# Designing a minibinder for a Pyrobaculum exonuclease domain

The target is an exonuclease domain-containing protein from Pyrobaculum, and the sequence here may cover just one domain of it. The binder has 64 residues and three helices.

Target sequence: MIAFDAEYTSLDPKNMRLVSFALVPIRDDVIKINQSIYVIVSQKSTGPSAKIHGIVGNMGIEEEEALSILYKHIVGNTLIVFTTIDIQFLKRVFGKKIKGLKYIDIAKWYLNYMSKKSWTELELQKGLSLETVVKNLGIDITNYIFHNSLLDAIHTALIYLKLKKLGIQMKEEKV

Starting binder: MIREEAKKVVKELKKELASFKITRNQLIAFALAATARYLDISVNEEEFNEMLSYVVEEVRKYDQ

Structure prediction before any mutation:
Amino acid sequence: MIAFDAEYTSLDPKNMRLVSFALVPIRDDVIKINQSIYVIVSQKSTGPSAKIHGIVGNMGIEEEEALSILYKHIVGNTLIVFTTIDIQFLKRVFGKKIKGLKYIDIAKWYLNYMSKKSWTELELQKGLSLETVVKNLGIDITNYIFHNSLLDAIHTALIYLKLKKLGIQMKEEKV
Amino acid sequence: MIREEAKKVVKELKKELASFKITRNQLIAFALAATARYLDISVNEEEFNEMLSYVVEEVRKYDQ
């Protein structure tokens, strides 16, 4: 399983472009940060770029190259995402190439868990943030850096592991 | 081991990325990933928070 998070220039599909992404593998209930991928996309087609410590991190690469790296690493894996916006982005850029890709919508399963604890729907929804979920599950946020795709992907993985430990049977969905 | 590796990684990345307009948060993320890779470690929540705290501390030393 791989936790996936990305940052975009806009949430509007017409103007949505990739700013950065991260992939953080989870295996045997352990977070494989040593195998993580963090890519920052260049806003300039001819600007400087760097490959940082091999495939672990890339700085300033073009979106097409970033998408090639992303596709290579998600194929054959179940993704864990906090929001379906990331799945909508993948559908837009890859289309039929990712048909049948499996994913877990972690925000959905957190809400399922909270509904069993007598929360009302009007307390729960639309503004539900990664930060709020992390705090509510008792995950330490002392040094948390919001709106960084690597840190957000790691915290998405921590939420998944916490819900699993709480006995939540999280079902996969298919693109 | 984690603290010393984080210190080395932050120093190296600041040199390698000197020509980029990298943000503090981007530097922290790269340093976290690189430290985990050099130590070849997988982490639980406590180990992650410990490693992140060392990386943040080292990055902040260069803000002065």

In the starting model, binder helix 2 lies across the target, with A29 against target Y38 and L150, and F30 against a patch that includes target Y38, I40 and M59. The next loop runs alongside target I31, pairing with its backbone through binder V43. From helix 3, binder F48 rests among target I33, L151, I154, H155 and L158.

All structures, and all verdicts on whether binding rises, falls or holds, come from computation rather than measurement. Each variant is built on and compared with the working design, the best one so far. Swaps always refer to binder residues.

## 1. E45Y

E45Y is strongly disfavored by the calculation. The glutamate, in helix 3, lies against target I139 and L158 and hydrogen-bonds to the backbone of target D140. Tyrosine keeps the hydrophobic contacts but loses the bond, which suggests that covering this surface is no substitute for the polar interaction. The starting binder remains the working design.

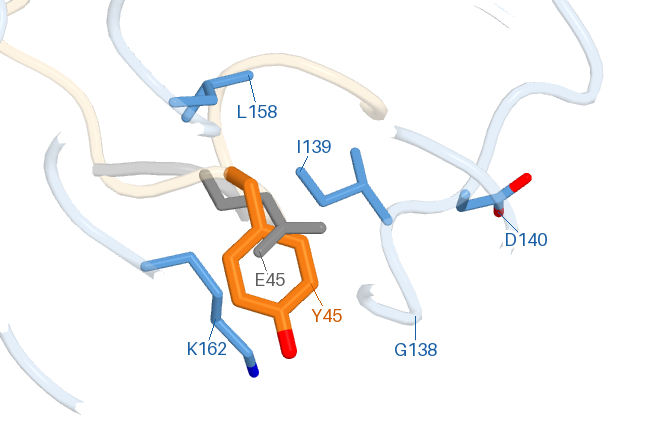
E45Y near target I139, D140, L158 and K162, with the old side chain in gray, the new one in orange and target residues in blue. These views use one predicted model apiece and draw its polar contacts as dashes; some don't hold up in repeat predictions, and the text doesn't count them.

## 2. N49Q

With N49Q, predicted affinity is higher. Asparagine at this helix 3 position only rests against target D140, whereas glutamine also hydrogen-bonds to its backbone. The extra methylene probably gives the amide the reach it needs. Q49 joins the working design.

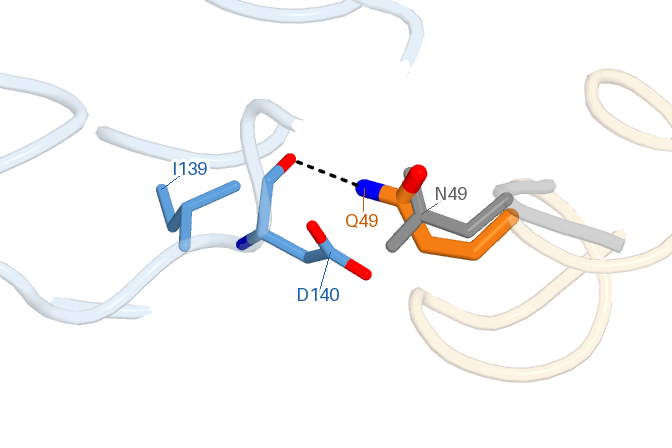
N49Q beside target I139 and D140.

## 3. A33Q

A33Q is predicted to stabilize the complex. Alanine, in helix 2, scarcely reaches the target. Glutamine hydrogen-bonds to both the backbone and side chain of target S36 and leans on target L150. Binder R37 also gains a bond to that serine's backbone, while binder F20 and F30 shed some contacts. The likely benefit is that an underused space now holds a side chain with polar partners. Q33 is carried forward.

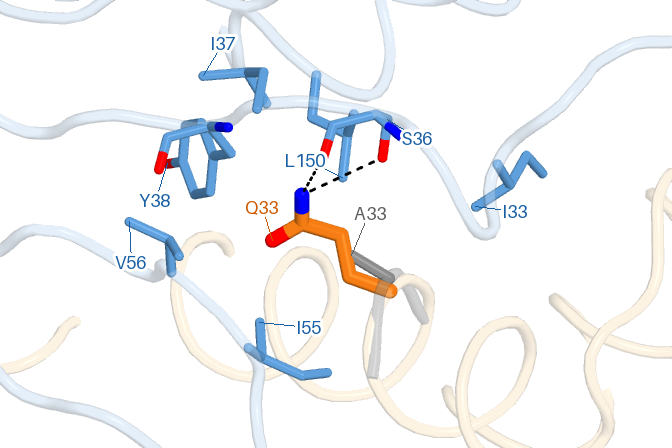
A33Q among target residues including S36, Y38 and L150.

## 4. L32F

Predicted affinity falls sharply with L32F. In the working design, this helix 2 leucine only grazes target I33, L151 and I154. Phenylalanine presses against both isoleucines, but binder F48 loses target I33 and binder A36 loses target N34. The ring may be crowding a site its neighbors already serve, so a new contact need not be a net gain. L32 stays.

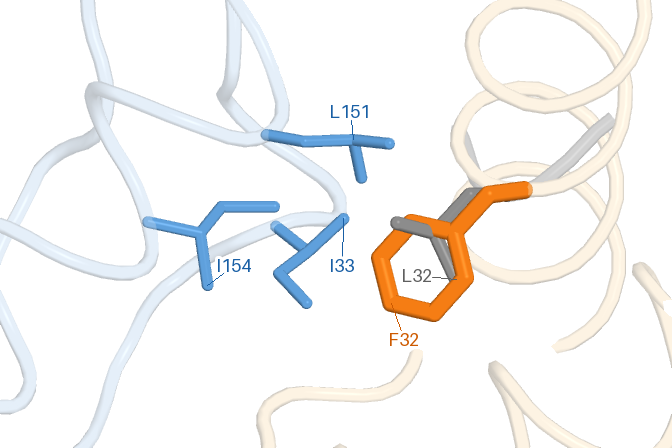
L32F facing target I33, L151 and I154.

## 5. A36W

The calculation weighs heavily against A36W. Alanine in helix 2 fits against target I33 and N34, while tryptophan keeps only the isoleucine. Further off, binder S42 loses target V30 and binder L52 loses target L151. A plausible reading is that the bulky indole disturbs a close fit. The swap is dropped.

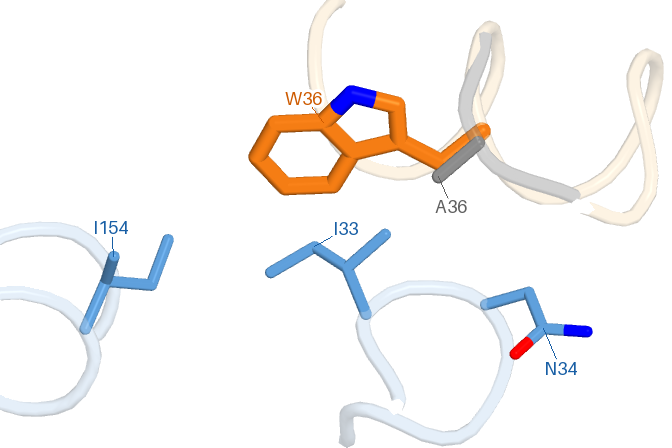
A36W next to target I33, N34 and I154.

## 6. Y38W

Y38W leaves predicted affinity about the same. The binder's tyrosine, in helix 2, touches and hydrogen-bonds to target H53. Tryptophan gives this up and lies against target I55, while binder L13 and F30 pick up target V56. The added hydrophobic contact may offset the lost bond. With no clear gain, the working design keeps tyrosine.

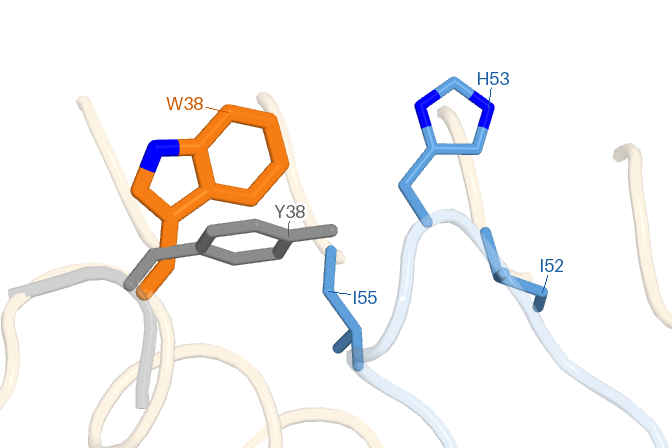
Y38W by target I52, H53 and I55.

## 7. F20K

The calculation is essentially indifferent to F20K. Phenylalanine, in the loop after helix 1, rests on target M59. Lysine preserves that contact, as its long aliphatic stem allows, and adds a hydrogen bond to target T46. The ring appears dispensable, though the new bond brings no evident net benefit. F20 is retained.

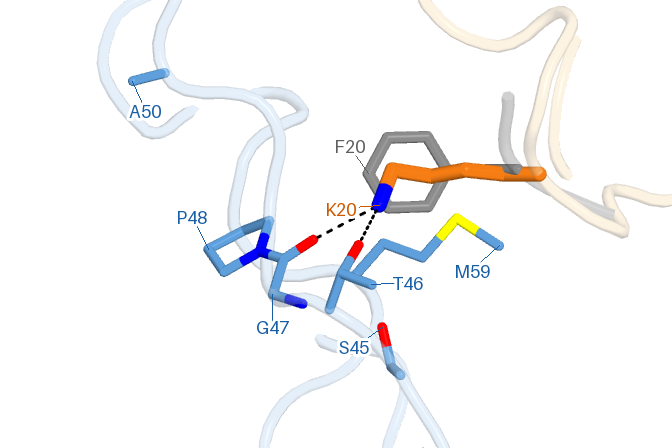
F20K near target residues including T46, P48 and M59.

## 8. F20V

F20V also has little effect on the predicted stability of the complex. Valine touches target M59 just as phenylalanine does, and the other contacts hold. Since aromatic, charged and small branched residues fare alike, this loop position seems to ask little of its side chain. The working design is unchanged.

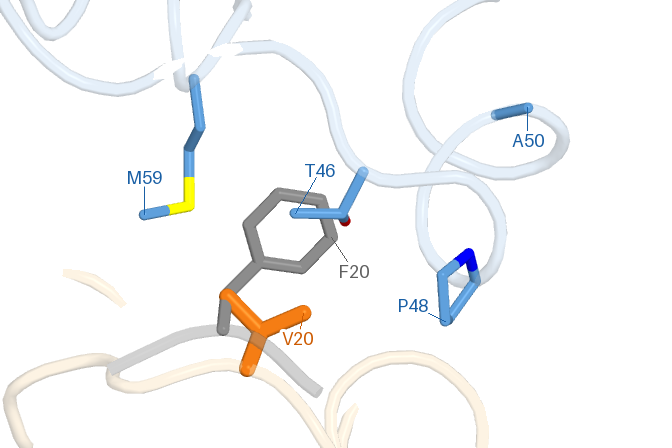
F20V with target T46, P48, A50 and M59.

## 9. V43I

V43I is predicted to destabilize the complex. In the loop before helix 3, both residues make a backbone hydrogen bond with target I31 and sit against target I33. Binder S42 loses target V30, while binder L32 gains target L151. The extra methyl group might nudge a snug loop, but the contacts do not clearly explain the loss. Valine stays.

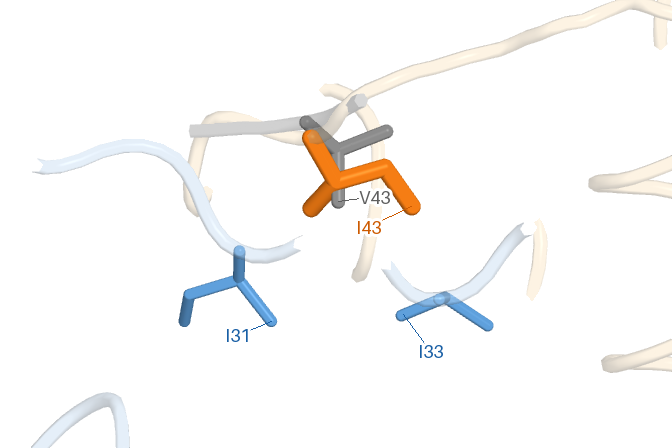
V43I alongside target I31 and I33.

## 10. A36G

For A36G, predicted affinity is roughly unchanged. Glycine largely gives up alanine's contacts with target I33 and N34, and binder Q33 loses its bond to the side chain of target S36. In possible compensation, binder I41 bonds to the backbone of target N34, and binder N25 to that of target F146. Taken with A36W, this suggests that position 36 needs above all to be small. Alanine is kept.

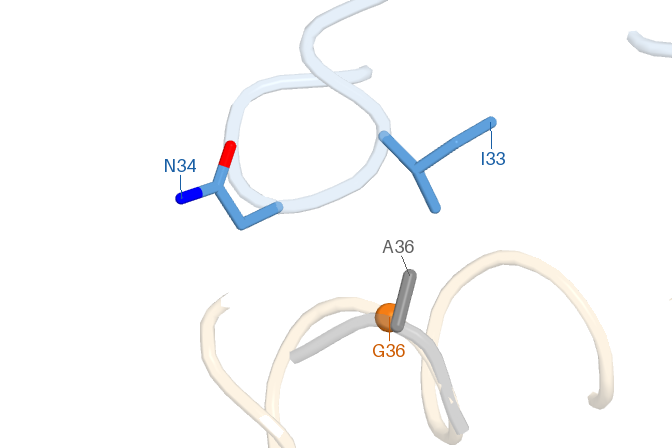
A36G facing target I33 and N34.

## 11. E45F

E45F is predicted to destabilize the complex severely. In the current working design, the glutamate forms a salt bridge with target K162. Phenylalanine still lies against target I139 and L158 but cannot pair with the lysine. Both aromatic swaps here keep the hydrophobic contacts and forfeit a polar one, pointing to the carboxylate as the valuable feature, although ring bulk may also matter. E45 remains.

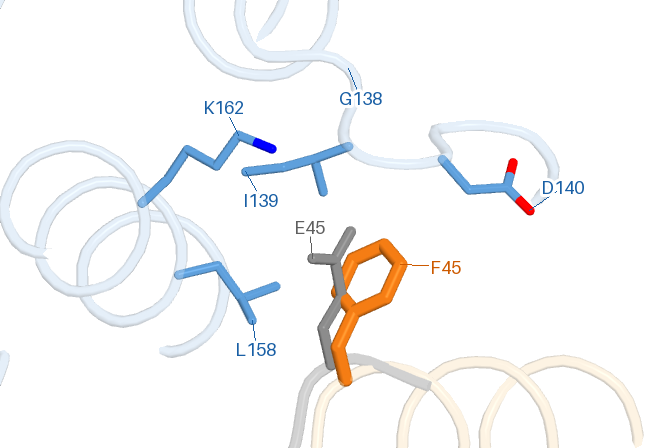
E45F near target I139, D140, L158 and K162.

## 12. F30L

The calculation neither favors nor disfavors F30L appreciably. From helix 2, phenylalanine covers target Y38, I40 and M59. Leucine keeps the tyrosine and trades the others for target V56. This broad hydrophobic patch seems to accept more than one shape of nonpolar side chain. F30 stays in place.

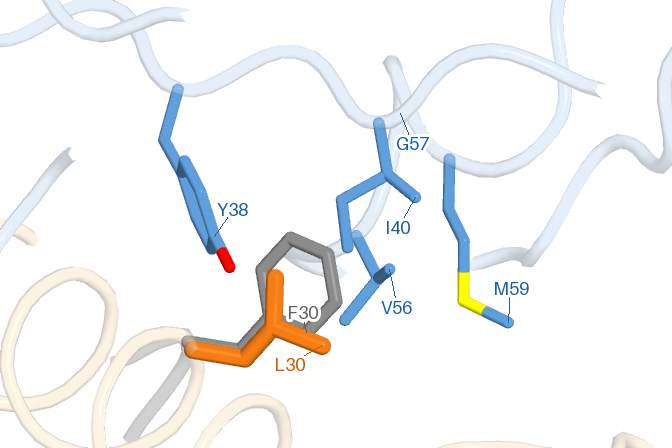
F30L against target residues including Y38, I40, V56 and M59.

## 13. F20K+S42G+Q49L

The combination F20K+S42G+Q49L is favored by the calculation. Lysine 20 now has no lasting contact with the target. In the loop before helix 3, glycine 42 gives up serine's contact with target V30 and its hydrogen bond to target K32. Leucine 49 exchanges glutamine's bond to the target D140 backbone for hydrophobic contact with target I139, and binder L32 settles against target L151.

Glycine may let the loop relax, and leucine suits a nonpolar neighbor, but neither swap is tested alone. F20K by itself made little difference, so no single swap can be credited. All three enter the working design.

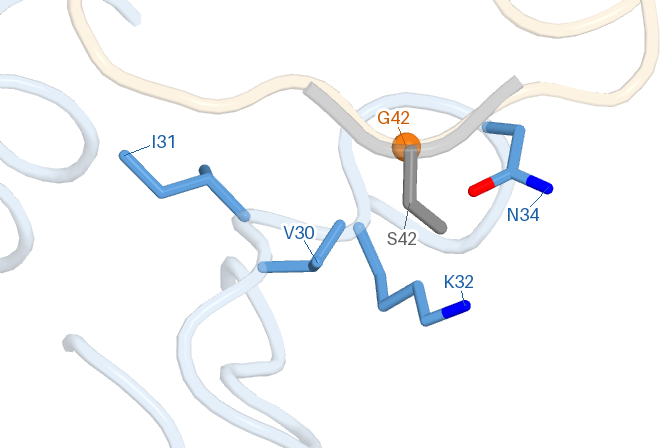
The S42G swap beside target V30, I31, K32 and N34.

## 14. R60E

R60E is disfavored by a wide margin. Arginine, late in helix 3, only brushes target N143, yet with glutamate the calculation finds no reliable binding arrangement, leaving no new contacts to interpret. Reversing the charge could upset longer-range electrostatics or the binder's own helix, but the old contact does not explain so large an effect. R60 is retained.

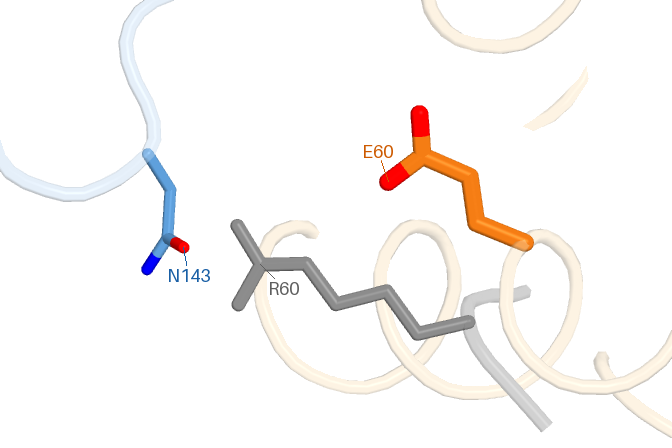
R60E near target N143, with the variant laid onto the earlier design's pose.

## 15. I41T

Predicted affinity is lower with I41T. Both side chains, in the loop after helix 2, make only glancing contact with target N34. However, neighboring binder D40 loses its hydrogen bond to that asparagine, while binder E16 gains contact with target I52. Isoleucine may help hold the loop in shape, a role that the smaller, more polar threonine would fill less well. I41 stays.

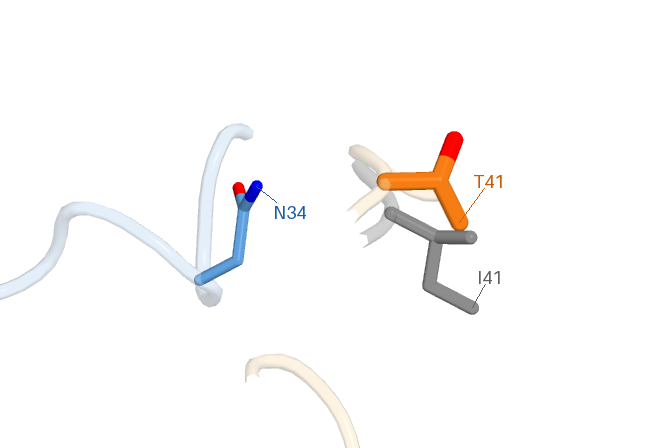
I41T beside target N34.

## 16. R37T

R37T makes little difference to predicted affinity. Arginine reaches from helix 2 to hydrogen-bond with the backbones of target N34, S36 and G54. Threonine loses these bonds and rests on target I55 instead. The contacts alone would suggest a loss; perhaps the cost of ordering and desolvating arginine cancels much of what its bonds provide. The working design keeps R37.

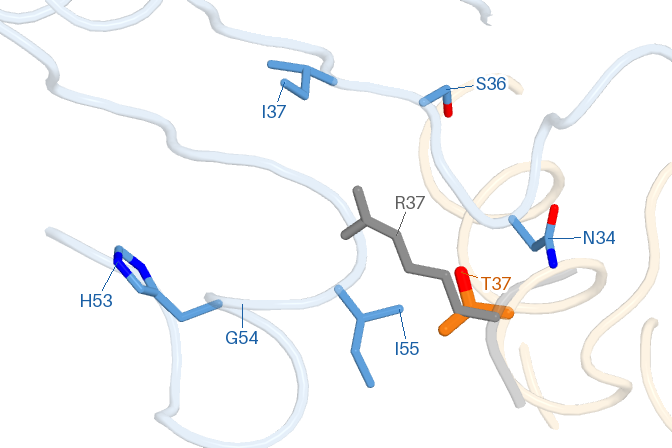
R37T among target residues including N34, S36, G54 and I55.

## The final design

The best design overall is variant 13, which differs from the start by F20K+A33Q+S42G+Q49L if its last swap is counted from the intermediate glutamine; the original residue there is N49. Its predicted affinity is far higher than the starting binder's, and its interface is modelled with confidence.

Final binder: MIREEAKKVVKELKKELASKKITRNQLIAFALQATARYLDIGVNEEEFLEMLSYVVEEVRKYDQ

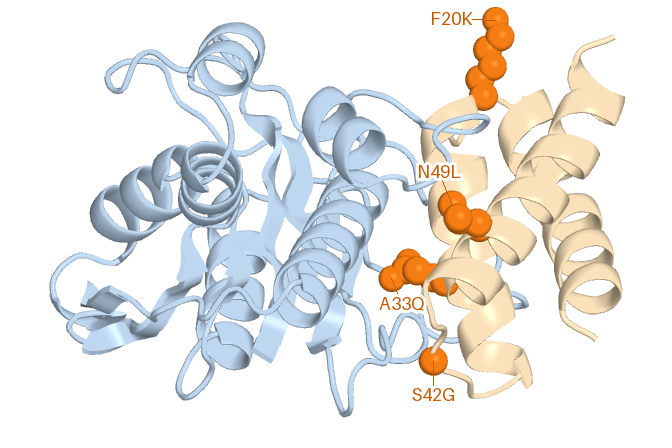
The final complex, with the target in pale blue, the binder in pale orange and side chains that differ from the start as orange spheres.

## What this target wants from a binder

The predictions favor a closely fitted hydrophobic core with well-placed polar groups around it. Binder F48, L32 and L52 cover the target helix around L151, while binder A29 and F30 cover target Y38. Of these, only positions 30 and 32 were varied: 30 accepts phenylalanine or leucine, and 32 prefers leucine to phenylalanine. Near target I33, the calculation favors a small residue at binder position 36 and valine over isoleucine at 43.

The favored polar residues are glutamine at binder position 33, reaching target S36, and glutamate at 45, pairing with target K162. At binder position 49, glutamine improves on asparagine, and leucine against target I139 belongs to the best combination, together with glycine at 42. Binder positions 20, 37 and 38 tolerate the alternatives tried.

The predictions argue against added bulk at binder positions 32, 36 and 43, aromatic rings at 45, threonine at 41 and glutamate at 60. Those last two cases show that a residue can matter to predicted binding even when it hardly meets the target.